Q: The target is a bacterial acetaldehyde dehydrogenase.

Target sequence: MADRKERVVATPAALALIEEIRAEHGDVLFHQSGGCCDGSVPMCYPAGEFRIGDNDILLGMAGGVPVYIGAAQGELWAHTQLILDAAPGRGGTFSLDNGRGTRFVTRGRVFTD

Starting nanobody, numbered sequentially along the chain: DVQLVESGGGLVQPGGSLRLSCAASGFTSDILFLGWFRQAPGKEREFIGSISVSRGRPFYAVSEKGRFTISRDNSKNTLYLQMNSLRPEDTAVYYCAAADRNSSGLVSNYWGQGTLVTVSS

A: Every structure and binding outcome discussed here is a computed prediction rather than a measurement.

Q: What does R55N, in the nanobody's CDR2, do?

A: It is expected to hurt. In the starting design, R55 lies against target E49, while the asparagine cannot be placed reliably. A long, positive side chain plausibly suits that acidic neighbor better than a short, neutral one. The starting design remains the template, the best version so far and the one being mutated.

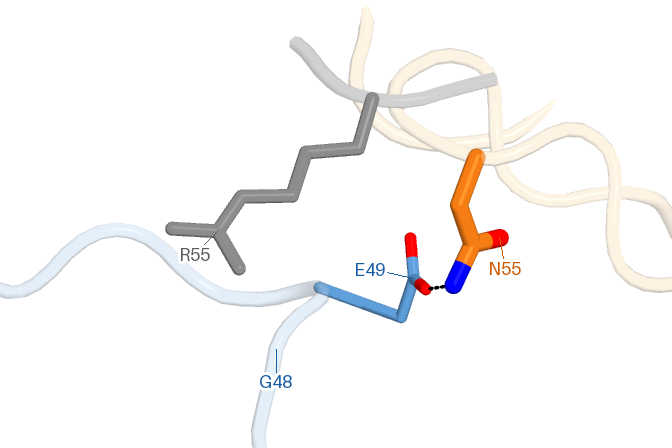
R55N is shown with the old side chain in gray, the new one in orange, and target G48 and E49 in blue. Here and below, any dashes link polar atoms that lie close in one sampled model; only those that persist from model to model count as bonds in the text.

Q: What about S52K, in the same loop?

A: This is expected to be a much weaker binder, so the template keeps its serine. S52 sits against target E49 and hydrogen-bonds to it, whereas the lysine's position is uncertain. Although its charge complements glutamate, lysine probably needs more room than this site offers.

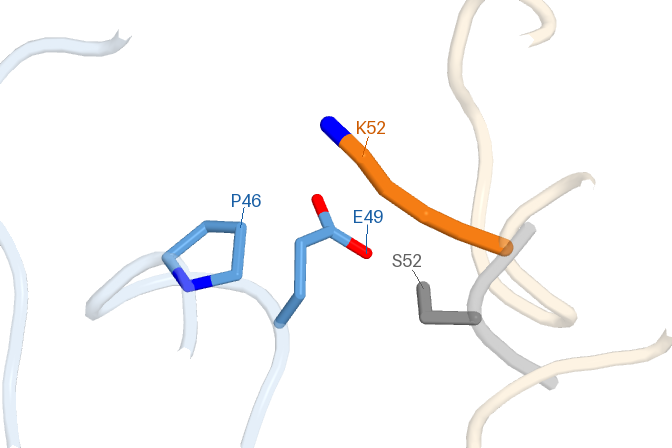
S52K is shown with target P46 and E49.

Q: How does L106R, in CDR3, fare?

A: It is expected to help greatly and becomes the template. L106 makes a backbone hydrogen bond to target T93, while R106 only grazes the target stretch from S33 to C36. Elsewhere, binder N109 gains hydrogen bonds to target D38 and T93, and binder R101 settles against target F50, though binder S29 and F59 lose contact with target R51 and H25, respectively. The benefit may come from CDR3 rearranging once the leucine is gone, more than from the arginine itself.

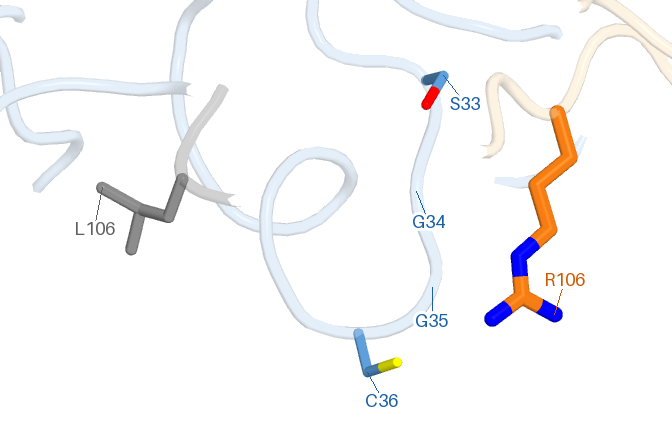
L106R is shown with target S33, G34, G35 and C36, the old binder overlaid on the new pose.

Q: What happens with D30E, in CDR1?

A: Predicted binding stays about the same, and D30 is retained. Either acid forms a salt bridge with target R51, so the extra reach of glutamate seems to add nothing.

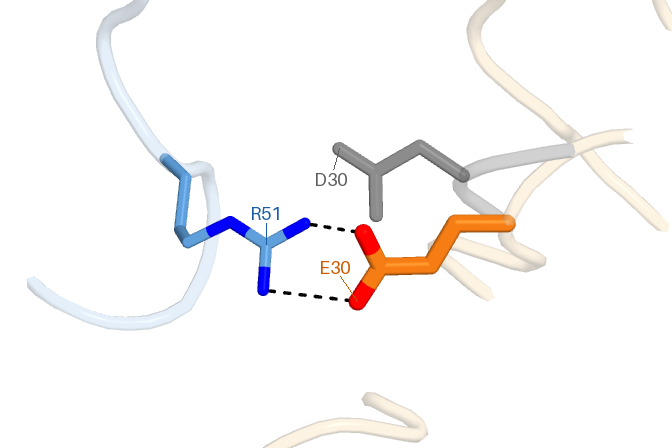
D30E is shown with target R51.

Q: And F33M, also in CDR1?

A: That is expected to hurt, and it is dropped. The F33 ring rests against target Y45, E49, F50 and F94, and methionine keeps only F94. New CDR3 contacts appear, but others vanish, including binder R101 against target F50. A broad, flat ring probably fills this largely aromatic patch better than a thin, flexible chain.

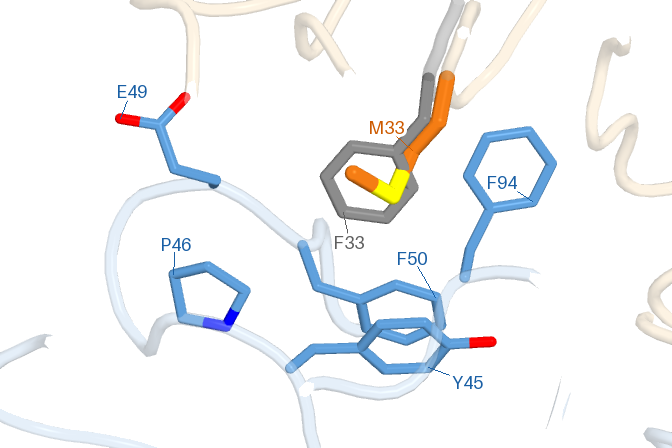
F33M is shown with target Y45, P46, E49, F50 and F94.

Q: What does S54L do in CDR2?

A: The result is expected to be a stronger binder, so S54L joins L106R in the template. Serine only brushes target G48, E49 and R51, whereas leucine presses against E49. Binder R57 also comes to rest on E49, and binder R106 on target G35. Glutamate has a hydrocarbon stem below its charge, and leucine may help by covering it.

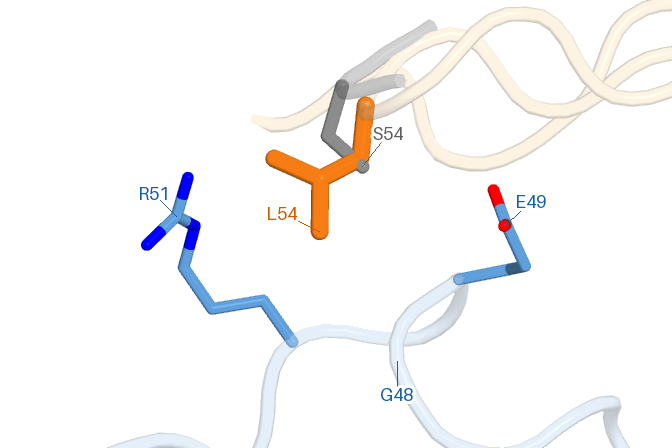
S54L is shown with target G48, E49 and R51.

Q: How about N102S, in CDR3?

A: Little difference is expected, and the template stands. Neither side chain holds a lasting contact with the target, which may be why one small polar residue can replace the other. Binder R106 slips off target G35 at no evident cost.

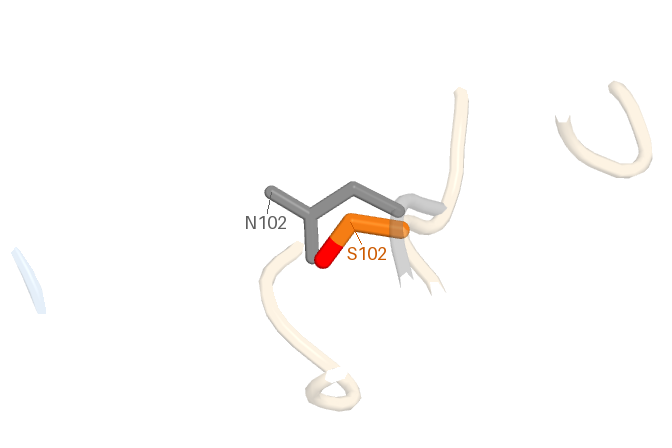
N102S is shown, with no target residue near enough to draw.

Q: What is the outlook for A99Y, in the same loop?

A: It is expected to hurt and is not kept. A99 sits against target F94. Tyrosine preserves that contact and also leans on target Y45, forming a hydrogen bond with it. However, binder R101 loses its hydrogen bond to target H31, and binder R106 leaves target G34 and G35. The large ring seems to win local contacts by displacing other parts of the loop.

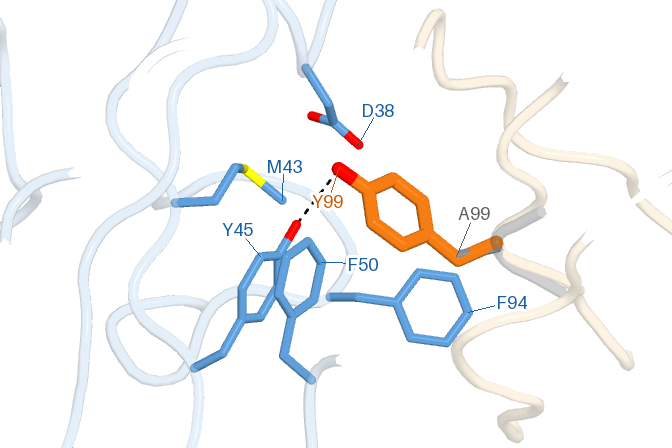
A99Y is shown with target D38, M43, Y45, F50 and F94.

Q: And A99I?

A: This too is expected to be a weaker binder, so alanine stays. Isoleucine touches target Y45 as well as F94, but binder R101 again loses target H31, and binder R106 loses target G34 and G35. Similar losses with an aromatic and a branched side chain suggest that bulk is the trouble.

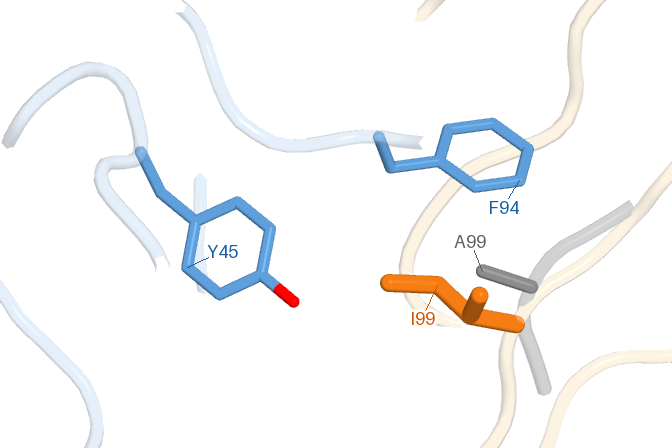
A99I is shown with target Y45 and F94.

Q: What does D100A do, one position along?

A: It is expected to be roughly neutral and is not carried forward. Neither residue engages the target steadily. Contacts shift elsewhere, with binder V107 reaching target F50 and binder R101 losing target H31, among others. Those changes may offset each other, and the negative charge appears dispensable.

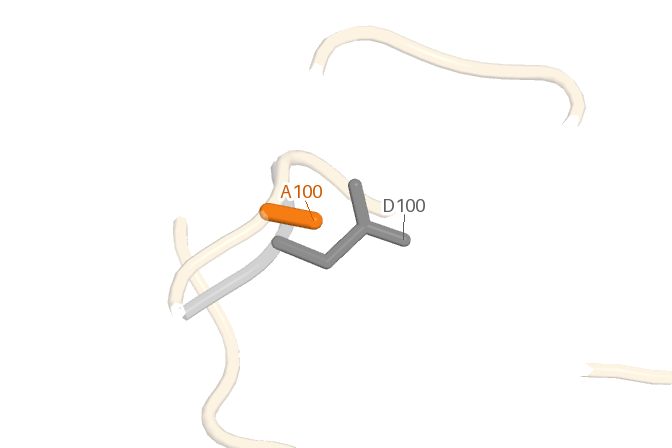
D100A is shown, with no target residue within drawing range.

Q: How does G56H, in CDR2, compare with the template?

A: Predicted binding is much the same, so G56 remains. Glycine skims target E49, and histidine finds no stable partner, which suggests that its ring stays clear of the interface. Binder R101 and V107 both gain contact with target F50, without a clear benefit.

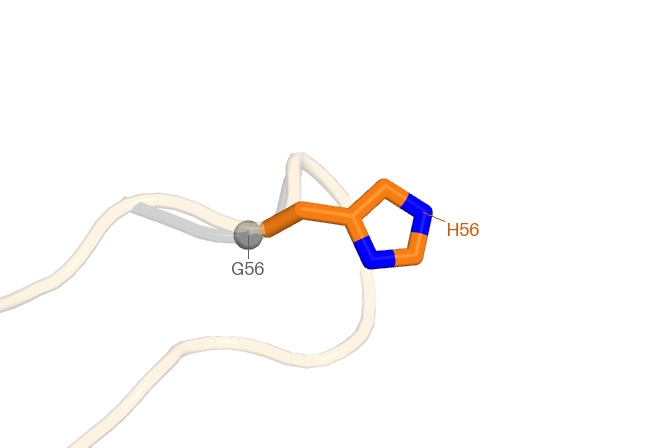
G56H is shown, with no target residue close enough to include.

Q: What about V107N, in CDR3?

A: It is expected to hurt badly, and valine stays. V107 lightly touches target S33, whereas asparagine hydrogen-bonds to target T93. The loop changes partners around it: binder S104, G105 and R106 bond to target Y45, V41 and D38, respectively, while R106 leaves target G34 and G35 and binder R101 loses target H31. A polar side chain here may draw CDR3 into a less favorable arrangement despite the new bonds.

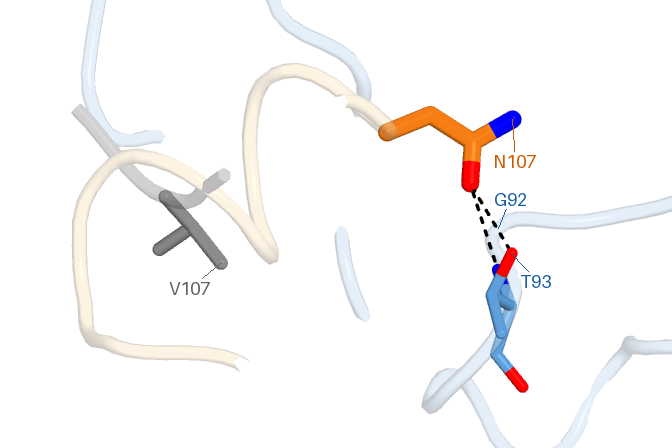
V107N is shown with target G92 and T93, the old binder overlaid on the new pose.

Q: And R101T, in that loop as well?

A: A much weaker binder is expected, so the template keeps R101. The arginine forms a salt bridge with target D56 and hydrogen-bonds to target H31 and the backbone of target R51. Threonine sustains no target contact at all. It presumably lacks both the reach and the charged, hydrogen-donating tip needed to link those groups.

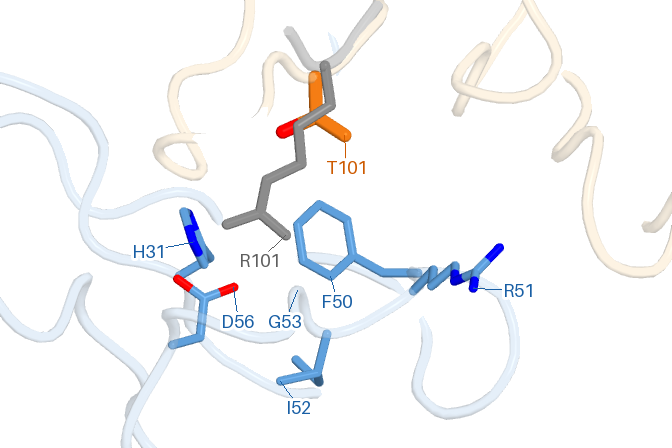
R101T is shown with target H31, F50, R51, I52, G53 and D56.

Q: Back at position 99, what does A99S do?

A: It is expected to neither help nor hurt, and the template is unchanged. Serine rests on target F94 as alanine does, and the surrounding contacts hold. Set beside tyrosine and isoleucine, this suggests that small size matters more here than polarity.

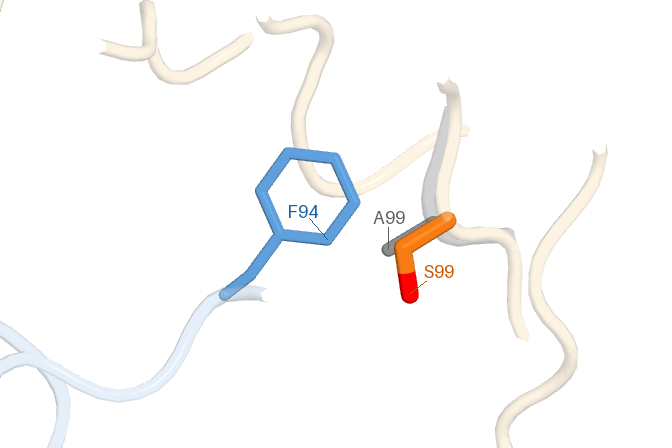
A99S is shown with target F94.

Q: How does P58T, in CDR2, turn out?

A: It is expected to help and enters the template alongside L106R and S54L. Neither proline nor threonine holds on to the target, so direct contacts do not explain the gain. Binder R55 gains a backbone hydrogen bond to target E49, binder F59 meets target H25, and binder F33 meets target P46. Meanwhile binder L54 and F59 come off E49, and binder R106 off target G35. Removing proline's backbone constraint may let CDR2 settle more comfortably.

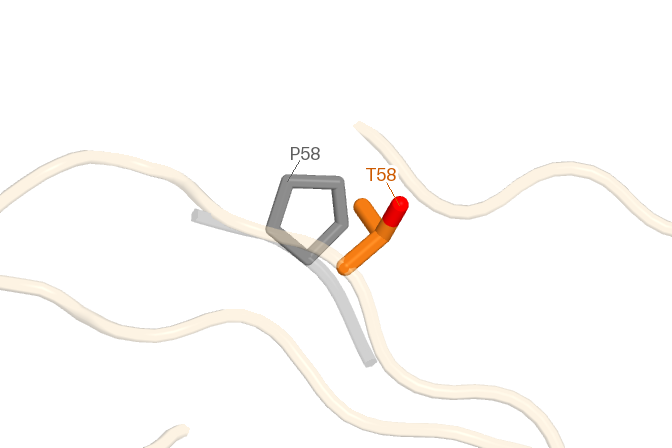
P58T is shown, with no target residue near enough to appear.

Q: What happens with R106G, in CDR3?

A: No real change is expected, so R106 stays. Arginine lies against target G34, while glycine only grazes target S33. That the whole side chain can go supports the idea that the earlier L106R step owes its predicted gain to removing leucine.

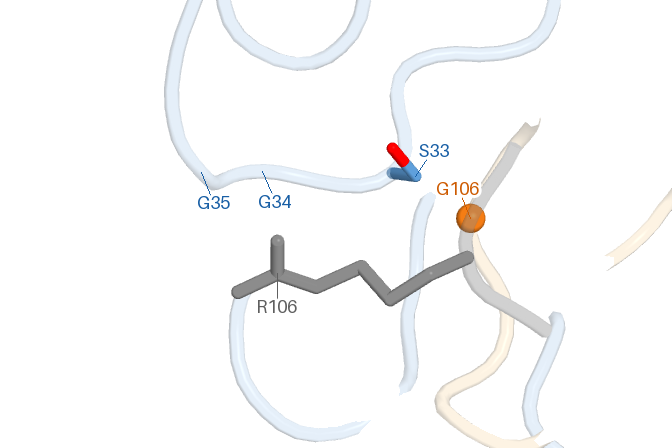
R106G is shown with target S33, G34 and G35.

Q: And S52H, in CDR2?

A: It is expected to hurt and is not adopted. Histidine lies against target P46 and E49 but lacks serine's hydrogen bond to E49, and binder F33 loses contact with both of those residues. Binder L54 regains E49 and binder S103 makes a backbone hydrogen bond to target N55, apparently without compensating. As with lysine, a larger side chain seems a poor fit here.

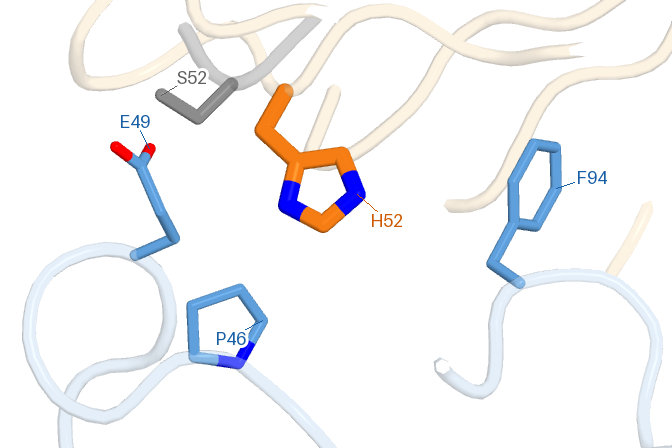
S52H is shown with target P46, E49 and F94.

Q: Which design comes out best overall?

A: The template carrying S54L+P58T+L106R. It is expected to be a much stronger binder than the starting nanobody, and its interface is predicted with confidence.

Its sequence is: DVQLVESGGGLVQPGGSLRLSCAASGFTSDILFLGWFRQAPGKEREFIGSISVLRGRTFYAVSEKGRFTISRDNSKNTLYLQMNSLRPEDTAVYYCAAADRNSSGRVSNYWGQGTLVTVSS

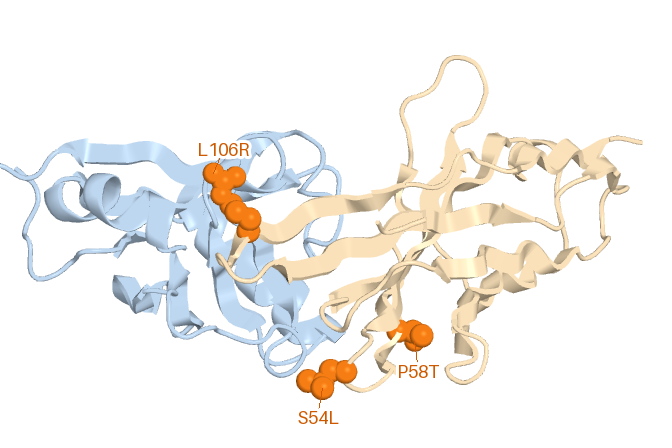
The whole final complex is shown with the target in pale blue, the binder in pale orange, and the side chains that differ from the start as orange spheres.

Q: What does this target want from a binder?

A: The predictions favor an aromatic ring at binder position 33, spread over target Y45, P46, E49 and F94, and an arginine at 101 that reaches target H31, R51 and D56. Around target E49, they favor a small hydrogen-bonding serine at binder position 52 and arginine at 55, supported by leucine at 54 and threonine rather than proline at 58. In CDR3, they favor alanine or serine at 99, valine over asparagine at 107, and arginine or glycine in place of leucine at 106.

The modelled interface also has binder N109 bonding to target D38 and T93, binder F37 covering target T93 and F94, and binder E44 pairing with target R90, though no step tests those positions. The mutations at binder positions 30, 56, 100 and 102 make little predicted difference.

The predictions argue against bulk at 52 or 99, a polar amide at 107, and giving up the ring at 33 or the arginines at 55 and 101. They favor side chains that fit while leaving their neighbors' contacts in good order over those that merely add contacts of their own.